Editing an antibody against a thioredoxin-like protein

The starting design is an antibody Fv that sits on a mostly helical face of a thioredoxin-like fold domain-containing protein from Chloroflexota. All structures and binding effects described here come from computation, not from experiment.

Target sequence: MLPLRVYVSATCTVCKYTYELIERLRTIRPDYPVEVIDLDQDSSKRPAFVFGTPTYVVGETVIALGNPELSTLLAWLDHIARVSI

Starting design: VH: DVQLQESGPSLVKPSQTLSLTCSVTGDSDTYSSWSWIRKFPGNRLEYMGYVNYSGKTRYNPSLKSRISITRDTSKNQYYLDLNSVTTEDTATYYCANNPTGYWGQGTLVTVSA VL: DIVLTQSPATLSVTPGNSVSLSCRASQSVLMYLHWYQQKSHESPRLLIKFADSRVSGIPSRFSGSGSGTDFTLSINSVETEDFGMYFCQQRSSFPYTFGGGTKLEIK

Predicted structure:
């Protein structure tokens, strides 16, 4: 499966909800690879198409700008897992 | 408001299976998961594992194949089985809810011949 | 496994004074560091989640800071009900792990 990459930064006030959303996601889908990327710690990993935080990405596709609802995020990952395999 | 209560025997003999129940009331979160954590004498805490809302489990590798966490969603009950216990398994056992962070009161289990 | 080292092991304080408790991780846990309080004969109580977010109902004298590997729980003007054990927990990498605790005691 292509990993979910979630880009965050220290200046992102709503990224506190991002961390909670991802913790819950890791508990619900322990099989889905998730990578949280802090742009203040590792700016070299920033893709050209990521302009803000939080940004949720699979491959080169931005699937969310800002924090989605947990149910919406789970539905996207279920769909992506079906088409990625 | 989520309330959790652990129940089960307080004394188990070595080599037996330790079996505990977590009874839950007040949970309204569709995506909750339920954990077992134990506290050894000397205040060391160990995260044992969890079962999530879909029935998937994850176990601390330190417990290897000795641990099983199961559930009965119709009763809102979650179960811990720990096989082949030794005196090193003497601890207070807690169940806990994610994401609320609420823990039960804990139950002391002593493993002794 | 990620090791969390809490210091000091014991902290003696007179009520009204302020204290800071340290938790250091063996590798980065980002913001996935949570603080619990456990008073004698009680279950643990979540105080701070995600390093610095105080849980609803927790007094404002409790605050958390840090990210990555170095984390601090601060108690401004300690009250008599604050004495007990304090544990940090990381939930960045499974198995989730706890620190060894800091005992906060009177004097």
């Amino acid at each position: 499966m292509l990993p979910l990459r979630v880009y965050v930064s220290a200046t992102c006030t709503v990224c506190k909800y991002t961390y909670e959303l991802i913790e819950r996601l890791r508990t619900i889908r322990p099989d889905y690879p998730v990578e949280v990327i802090d742009l203040d710690q590792d700016s070299s990993k920033r893709p050209a198409f990521v302009f803000g935080t939080p940004t949720y990405v699979v491959g080169e596709t931005v699937i969310a700008l800002g924090n989605p609802e947990l149910s919406t995020l789970l539905a996207w990952l279920d769909h992506i897992a079906r088409v990625s395999i | 408001d989520v309330q959790l209560q652990e129940s089960g025997p307080s004394l188990v003999k070595p080599s037996q299976t330790l079996s505990l129940t977590c009874s839950v009331t007040g949970d309204s979160d569709t995506y909750s998961s339920w954990s077992w954590i134990r506290k050894f004498p000397g205040n060391r805490l160990e995260y044992m594992g969890y079962v999530n809302y879909s029935g998937k489990t994850r176990y601390n590798p330190s417990l290897k194949s000795r641990i099983s966490i199961t559930r009965d969603t119709s009763k809102n009950q979650y179960y811990l089985d720990l096989n082949s216990v030794t005196t090193e398994d003497t601890a207070t056992y807690y169940c806990a809810n994610n994401p609320t962070g609420y823990w039960g009161q804990g139950t002391l289990v002593t493993v002794s011949a | 496994d990620i090791v969390l080292t809490q210091s000091p092991a014991t902290l003696s304080v007179t009520p009204g004074n302020s204290v800071s408790l340290s938790c250091r991780a063996s590798q980065s846990v980002l913001m996935y560091l949570h603080w619990y309080q456990q008073k004698s004969h009680e279950s643990p109580r979540l105080l701070i989640k995600f390093a610095d977010s105080r849980v609803s109902g927790i007094p404002s004298r409790f605050s958390g800071s840090g990210s990555g590997t170095d984390f601090t729980l601060s108690i401004n003007s300690v009250e008599t009900e604050d004495f007990g054990m304090y544990f940090c927990q990381q939930r960045s990498s499974f198995p989730y792990t706890f620190g060894g605790g800091t005992k906060l005691e009177i004097k």

Numbering is sequential along each chain. Antibody residues are marked HC (heavy chain) or LC (light chain), and unmarked residues belong to the target.

The light chain covers the helix from Lys16 to Glu23, with salt bridges to Lys16, Glu20 and Glu23 and aromatic rings against Tyr19. The heavy chain meets Arg24, hydrogen-bonds to the backbone of Thr27 and Ile28, and reaches Pro30 and a second helix bearing Leu70 and Leu74. Each variant is compared with its parent, the best design up to that point.

1. What follows from HC S32N + HC Y50V? HC Ser32 has no steady target contact, while HC Tyr50 rests on Thr27 and hydrogen-bonds to its backbone. Predicted affinity decreases sharply, and the variant cannot be placed reliably on the target. Valine has neither tyrosine's reach nor its hydroxyl, a plausible cause, though the asparagine may contribute. The starting design remains the parent.

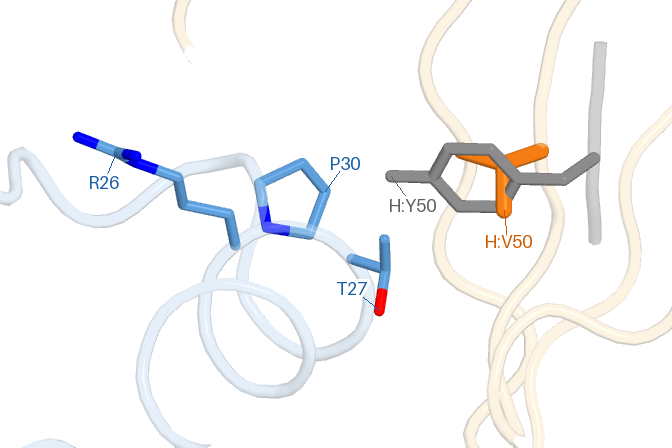
HC Y50V near target Arg26, Thr27 and Pro30, with the old side chain gray, the new one orange and target residues blue. These views use one predicted model apiece and draw its polar contacts as dashes; the text follows the consensus of the predictions, so the two can differ.

2. How does HC N98S + LC F50K fare? HC Asn98 makes no lasting contact, and LC Phe50 lies across Tyr19, Glu20 and Glu23. There is a large decrease in predicted affinity, with no dependable binding position. Lysine might seem suited to two glutamates, but it probably cannot replace the ring's broad packing surface. The serine could also disturb CDR-H3. Neither edit is kept.

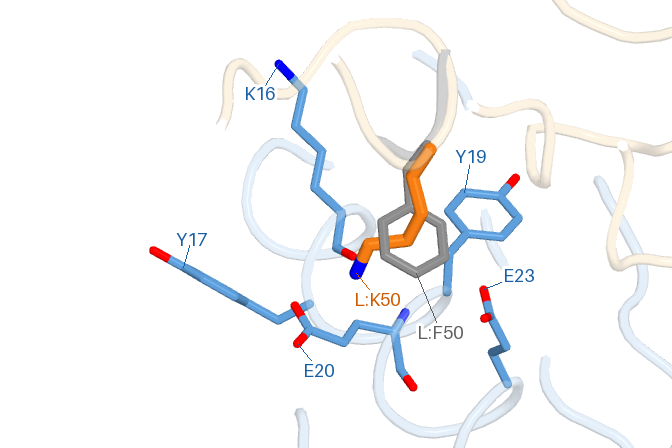
LC F50K, overlaid on the parent's pose, with target Lys16, Tyr17, Tyr19, Glu20 and Glu23.

3. What happens with HC Y31P + HC Y50F? HC Tyr31 nestles against Ile28, Leu70, Ser71 and Leu74, and HC Tyr50 bonds to the Thr27 backbone. Predicted affinity decreases steeply, and the fit to the target becomes uncertain. Proline removes a large ring from a hydrophobic patch and constrains the loop, while phenylalanine lacks a hydrogen-bonding hydroxyl. Either could be responsible, and both are dropped.

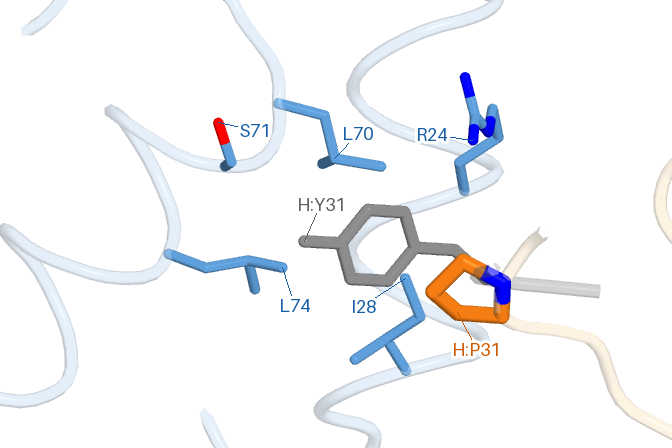
HC Y31P beside target Arg24, Ile28, Leu70, Ser71 and Leu74.

4. What is the effect of HC D29S + LC F50W? HC Asp29 forms a salt bridge with Arg24, and LC Phe50 covers Tyr19 and the two glutamates. Predicted affinity decreases greatly, and no trustworthy arrangement of the complex emerges. Serine gives up the charge that complements Arg24, and tryptophan may be too bulky for its site. The two effects cannot be separated. The parent stands.

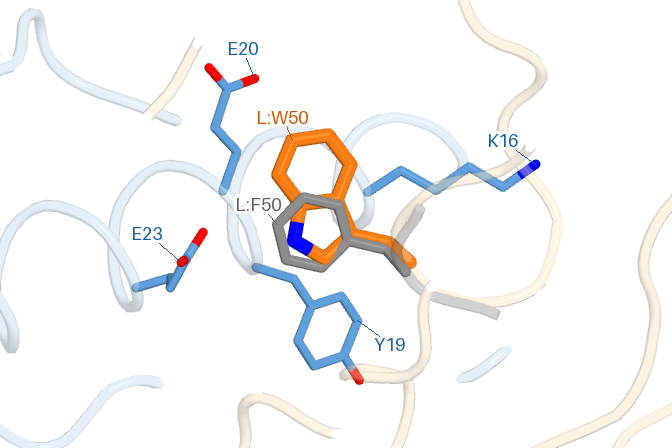
LC F50W with target Lys16, Tyr19, Glu20 and Glu23.

5. Where does HC P99D + LC S92N lead? HC Pro99 leans on Arg24, and LC Ser92 only grazes Arg26. Predicted affinity increases. HC Asp99 makes a salt bridge with Arg24, LC Asn92 hydrogen-bonds to Arg26, and the backbone of HC Tyr31 gains a hydrogen bond to Arg24. Giving these arginines charged or polar partners probably helps, although neither edit can take sole credit. This variant becomes the parent.

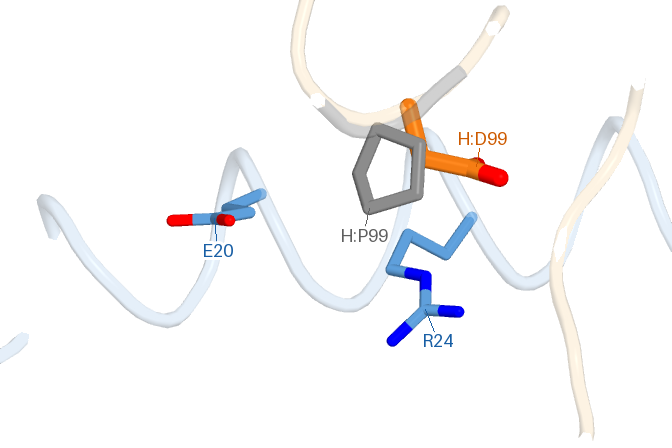
HC P99D with target Glu20 and Arg24.

6. What does LC F50M do? LC Phe50 sits against Tyr19, Glu20 and Glu23. The edit decreases predicted affinity. Methionine touches the same three residues, so the contacts alone do not explain the result. A rigid, flat ring may fit this surface better than a flexible chain, in keeping with the earlier lysine variant. Phenylalanine stays.

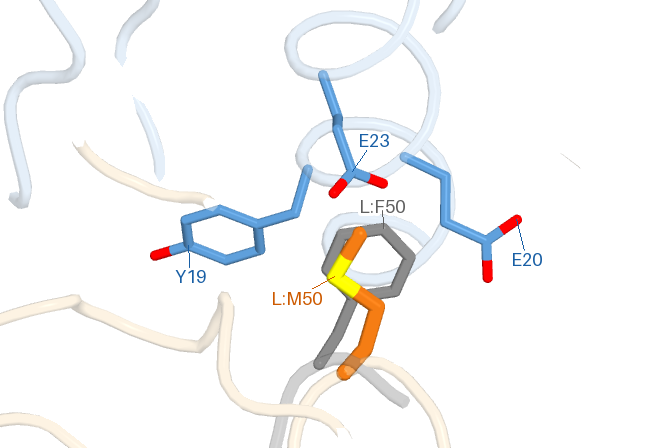
LC F50M against target Tyr19, Glu20 and Glu23.

7. What comes of LC Y96L? LC Tyr96, in CDR-L3, just brushes Thr27. Predicted affinity is essentially unchanged. Leucine makes no steady target contact, suggesting that this position is peripheral. LC Tyr32 also stops packing on Glu23 and LC His34 loses its hydrogen bond to that residue, without an evident cost. The edit is not carried forward.

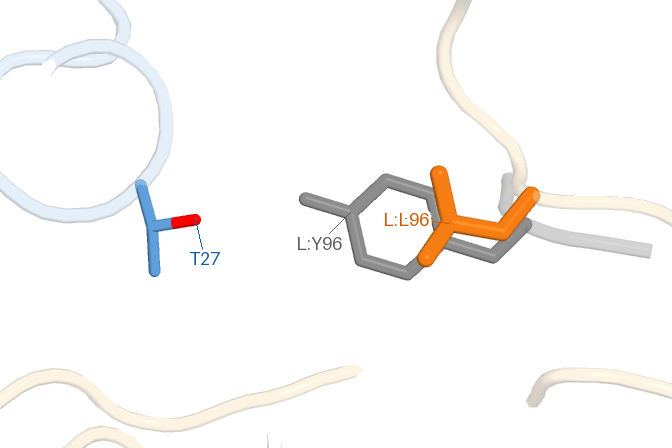
LC Y96L near target Thr27.

8. How does HC S33R + LC F50Y compare with the parent? HC Ser33 scarcely reaches Thr27, and LC Phe50 spans Tyr19, Glu20 and Glu23. Predicted affinity decreases markedly. Yet HC Arg33 forms a salt bridge with Glu23 and both bonds to and packs on Thr27. LC Tyr50 adds a hydrogen bond to Glu23, and HC Tyr53 now meets Thr27. Meanwhile, HC Tyr31 loses Ser71, Leu74 and its backbone bond to Arg24. The added bulk may shift the heavy chain, costing more than the new bonds repay. Both edits are discarded.

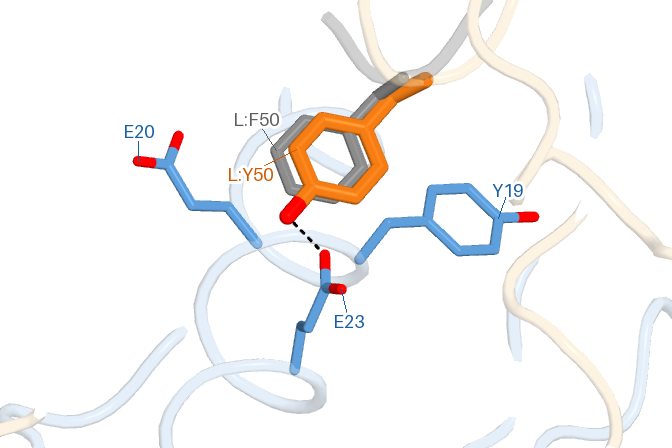
LC F50Y with target Tyr19, Glu20 and Glu23.

9. What results from HC S32A + LC D52S? HC Ser32 lightly touches Arg24, and LC Asp52 pairs with Lys16. The variant shows a decrease in predicted affinity. Alanine keeps the light touch, but LC Ser52 has no steady partner. LC Leu30 also leaves Val36, and LC Tyr32 loses its hydrogen bond to the Tyr19 backbone. A loosened light-chain edge is a possible explanation, though the alanine is not ruled out. The parent is retained.

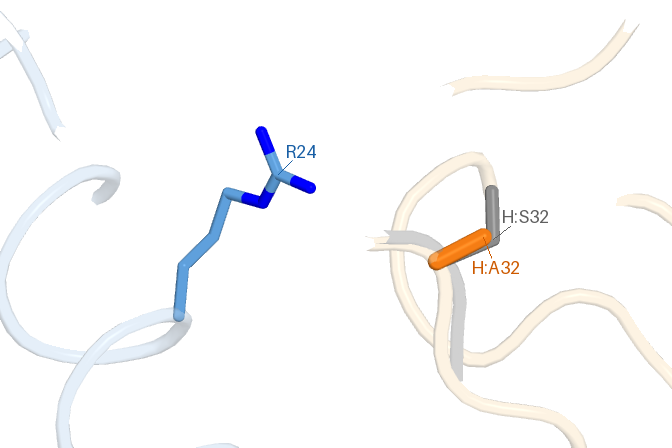
HC S32A beside target Arg24.

10. What is the result of LC L30Q? LC Leu30 packs against Val36, on a target strand. Here predicted affinity increases. Glutamine hydrogen-bonds to the Val36 backbone, which leucine's side chain cannot do, and this likely accounts for the gain. It comes despite the loss of hydrogen bonds from LC Tyr32 to Tyr19 and from LC Asn92 to Arg26. The new parent carries this edit.

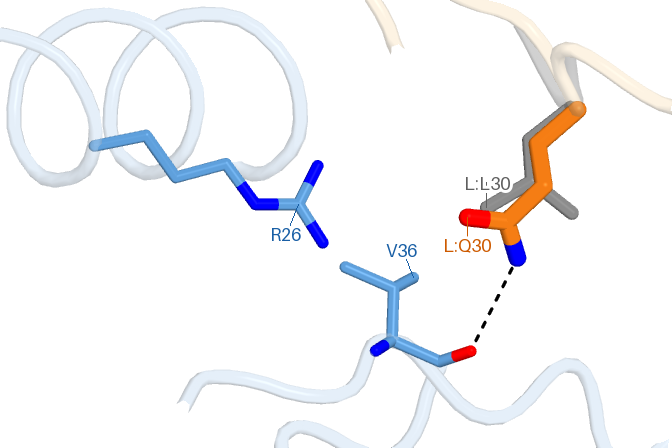
LC L30Q with target Arg26 and Val36.

11. How does LC R91K turn out? LC Arg91 lies against Glu23 and forms a salt bridge with it. Predicted affinity holds roughly level. Lysine preserves both interactions, so a positive charge on a long side chain appears to be enough. The parent keeps its arginine.

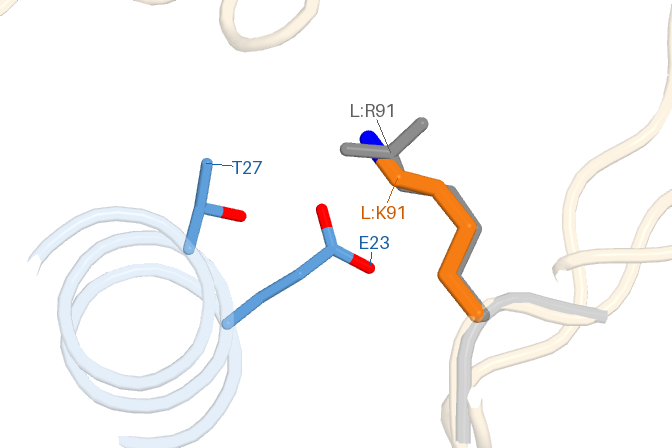
LC R91K with target Glu23 and Thr27.

12. What follows from LC Y32R? LC Tyr32 packs on Tyr19 and Glu23. The decrease in predicted affinity is large. Instead of pairing with Glu23, the arginine lies against Arg26, bringing like charges together. The hydrogen bonds from LC Gln30 to Val36 and from LC His34 to Glu23 also disappear. Repulsion and lost aromatic packing are the likely causes, and the edit is set aside.

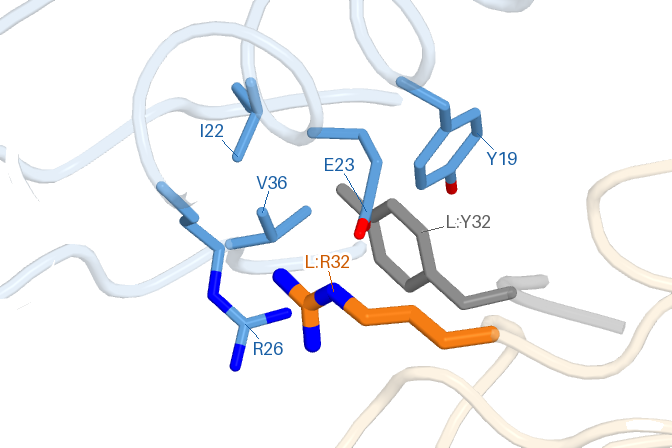
LC Y32R among target Tyr19, Ile22, Glu23, Arg26 and Val36.

13. What happens with HC K56I + LC Y32F? HC Lys56 rests on Pro30 and makes a salt bridge with target Asp31, while LC Tyr32 contacts Tyr19 and Glu23. Together the edits increase predicted affinity. HC Ile56 gives up the salt bridge and only skims Ile28 and Pro30. LC Phe32 settles against Tyr19, Ile22 and Val36, a hydrophobic patch that plausibly suits a ring without a hydroxyl. That reading fits the arginine result, but neither edit is tested alone. Both pass into the new parent.

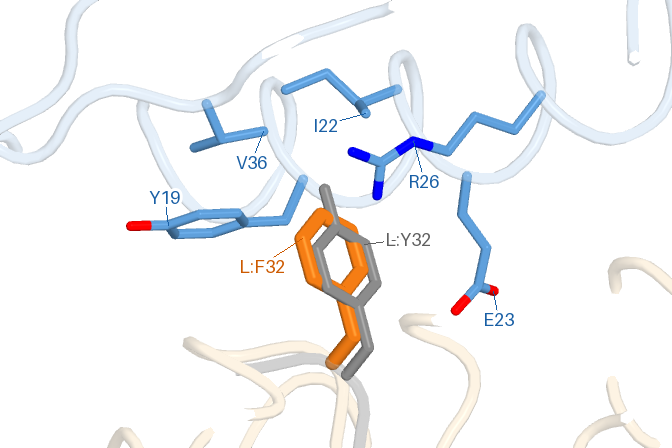
LC Y32F among target Tyr19, Ile22, Glu23, Arg26 and Val36.

14. How does HC N52F + HC D99Y fare? HC Asn52 hydrogen-bonds to the backbone of Thr27 and Ile28, and HC Asp99 packs and pairs with Arg24. Predicted affinity decreases. HC Phe52 lies on Ile28 and HC Tyr99 on Arg24 and Thr27, but the hydrogen bonds and salt bridge are gone. HC Tyr31 also loses its bond to Arg24, and HC Tyr53 leaves Ile28. Packing seems a poor substitute for these polar interactions. The parent is unchanged.

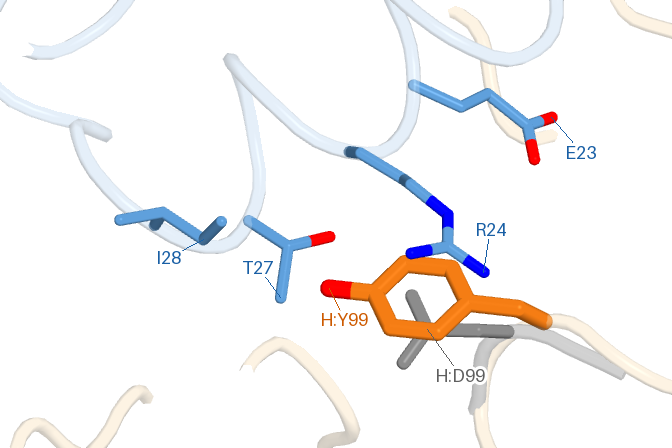
HC D99Y with target Glu23, Arg24, Thr27 and Ile28.

15. What does HC R58K do? HC Arg58 lies against Pro30 in a target loop. Predicted affinity stays about the same. Lysine makes only faint contact with Pro30, which suggests that close packing here contributes little. The edit is not adopted.

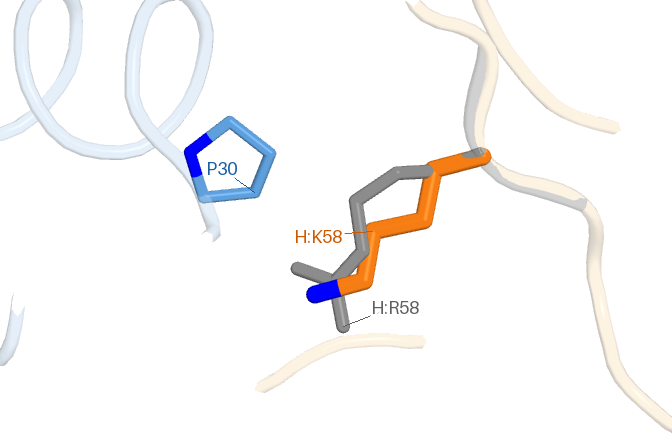
HC R58K beside target Pro30.

The best design overall is variant 13, carrying HC K56I + HC P99D + LC L30Q + LC Y32F + LC S92N. Its predicted affinity is far above that of the starting design, and its interface is modelled with confidence.

Final design: VH: DVQLQESGPSLVKPSQTLSLTCSVTGDSDTYSSWSWIRKFPGNRLEYMGYVNYSGITRYNPSLKSRISITRDTSKNQYYLDLNSVTTEDTATYYCANNDTGYWGQGTLVTVSA VL: DIVLTQSPATLSVTPGNSVSLSCRASQSVQMFLHWYQQKSHESPRLLIKFADSRVSGIPSRFSGSGSGTDFTLSINSVETEDFGMYFCQQRNSFPYTFGGGTKLEIK

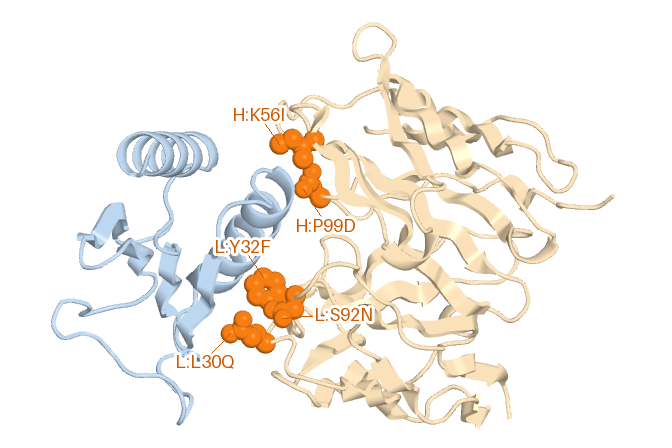
The final complex, with the target pale blue, the antibody pale orange and side chains that differ from the start shown as orange spheres.

On the heavy-chain side, the predictions favor acidic residues at HC 29 and HC 99 around Arg24, and tyrosine at HC 31 against Ile28, Leu70 and Leu74. They also favor keeping HC Tyr50 and HC Asn52, which bond to the backbone at the end of the first helix. These preferences rest on paired edits, so individual contributions are uncertain.

On the light-chain side, the predictions favor phenylalanine at LC 50 across Tyr19, Glu20 and Glu23, a nonpolar ring at LC 32 for Tyr19, Ile22 and Val36, and glutamine at LC 30 for the Val36 backbone. Glu23 is served by either arginine or lysine at LC 91. LC His34 and LC Lys49 also meet the glutamates, but are never edited. LC 96 and HC 58 tolerate the substitutions tried.

The predictions argue against a positive charge at LC 32 near Arg26, trading the heavy chain's polar contacts for aromatic bulk, and adding bonds around Glu23 and Thr27 at the expense of HC Tyr31's hold on the second helix.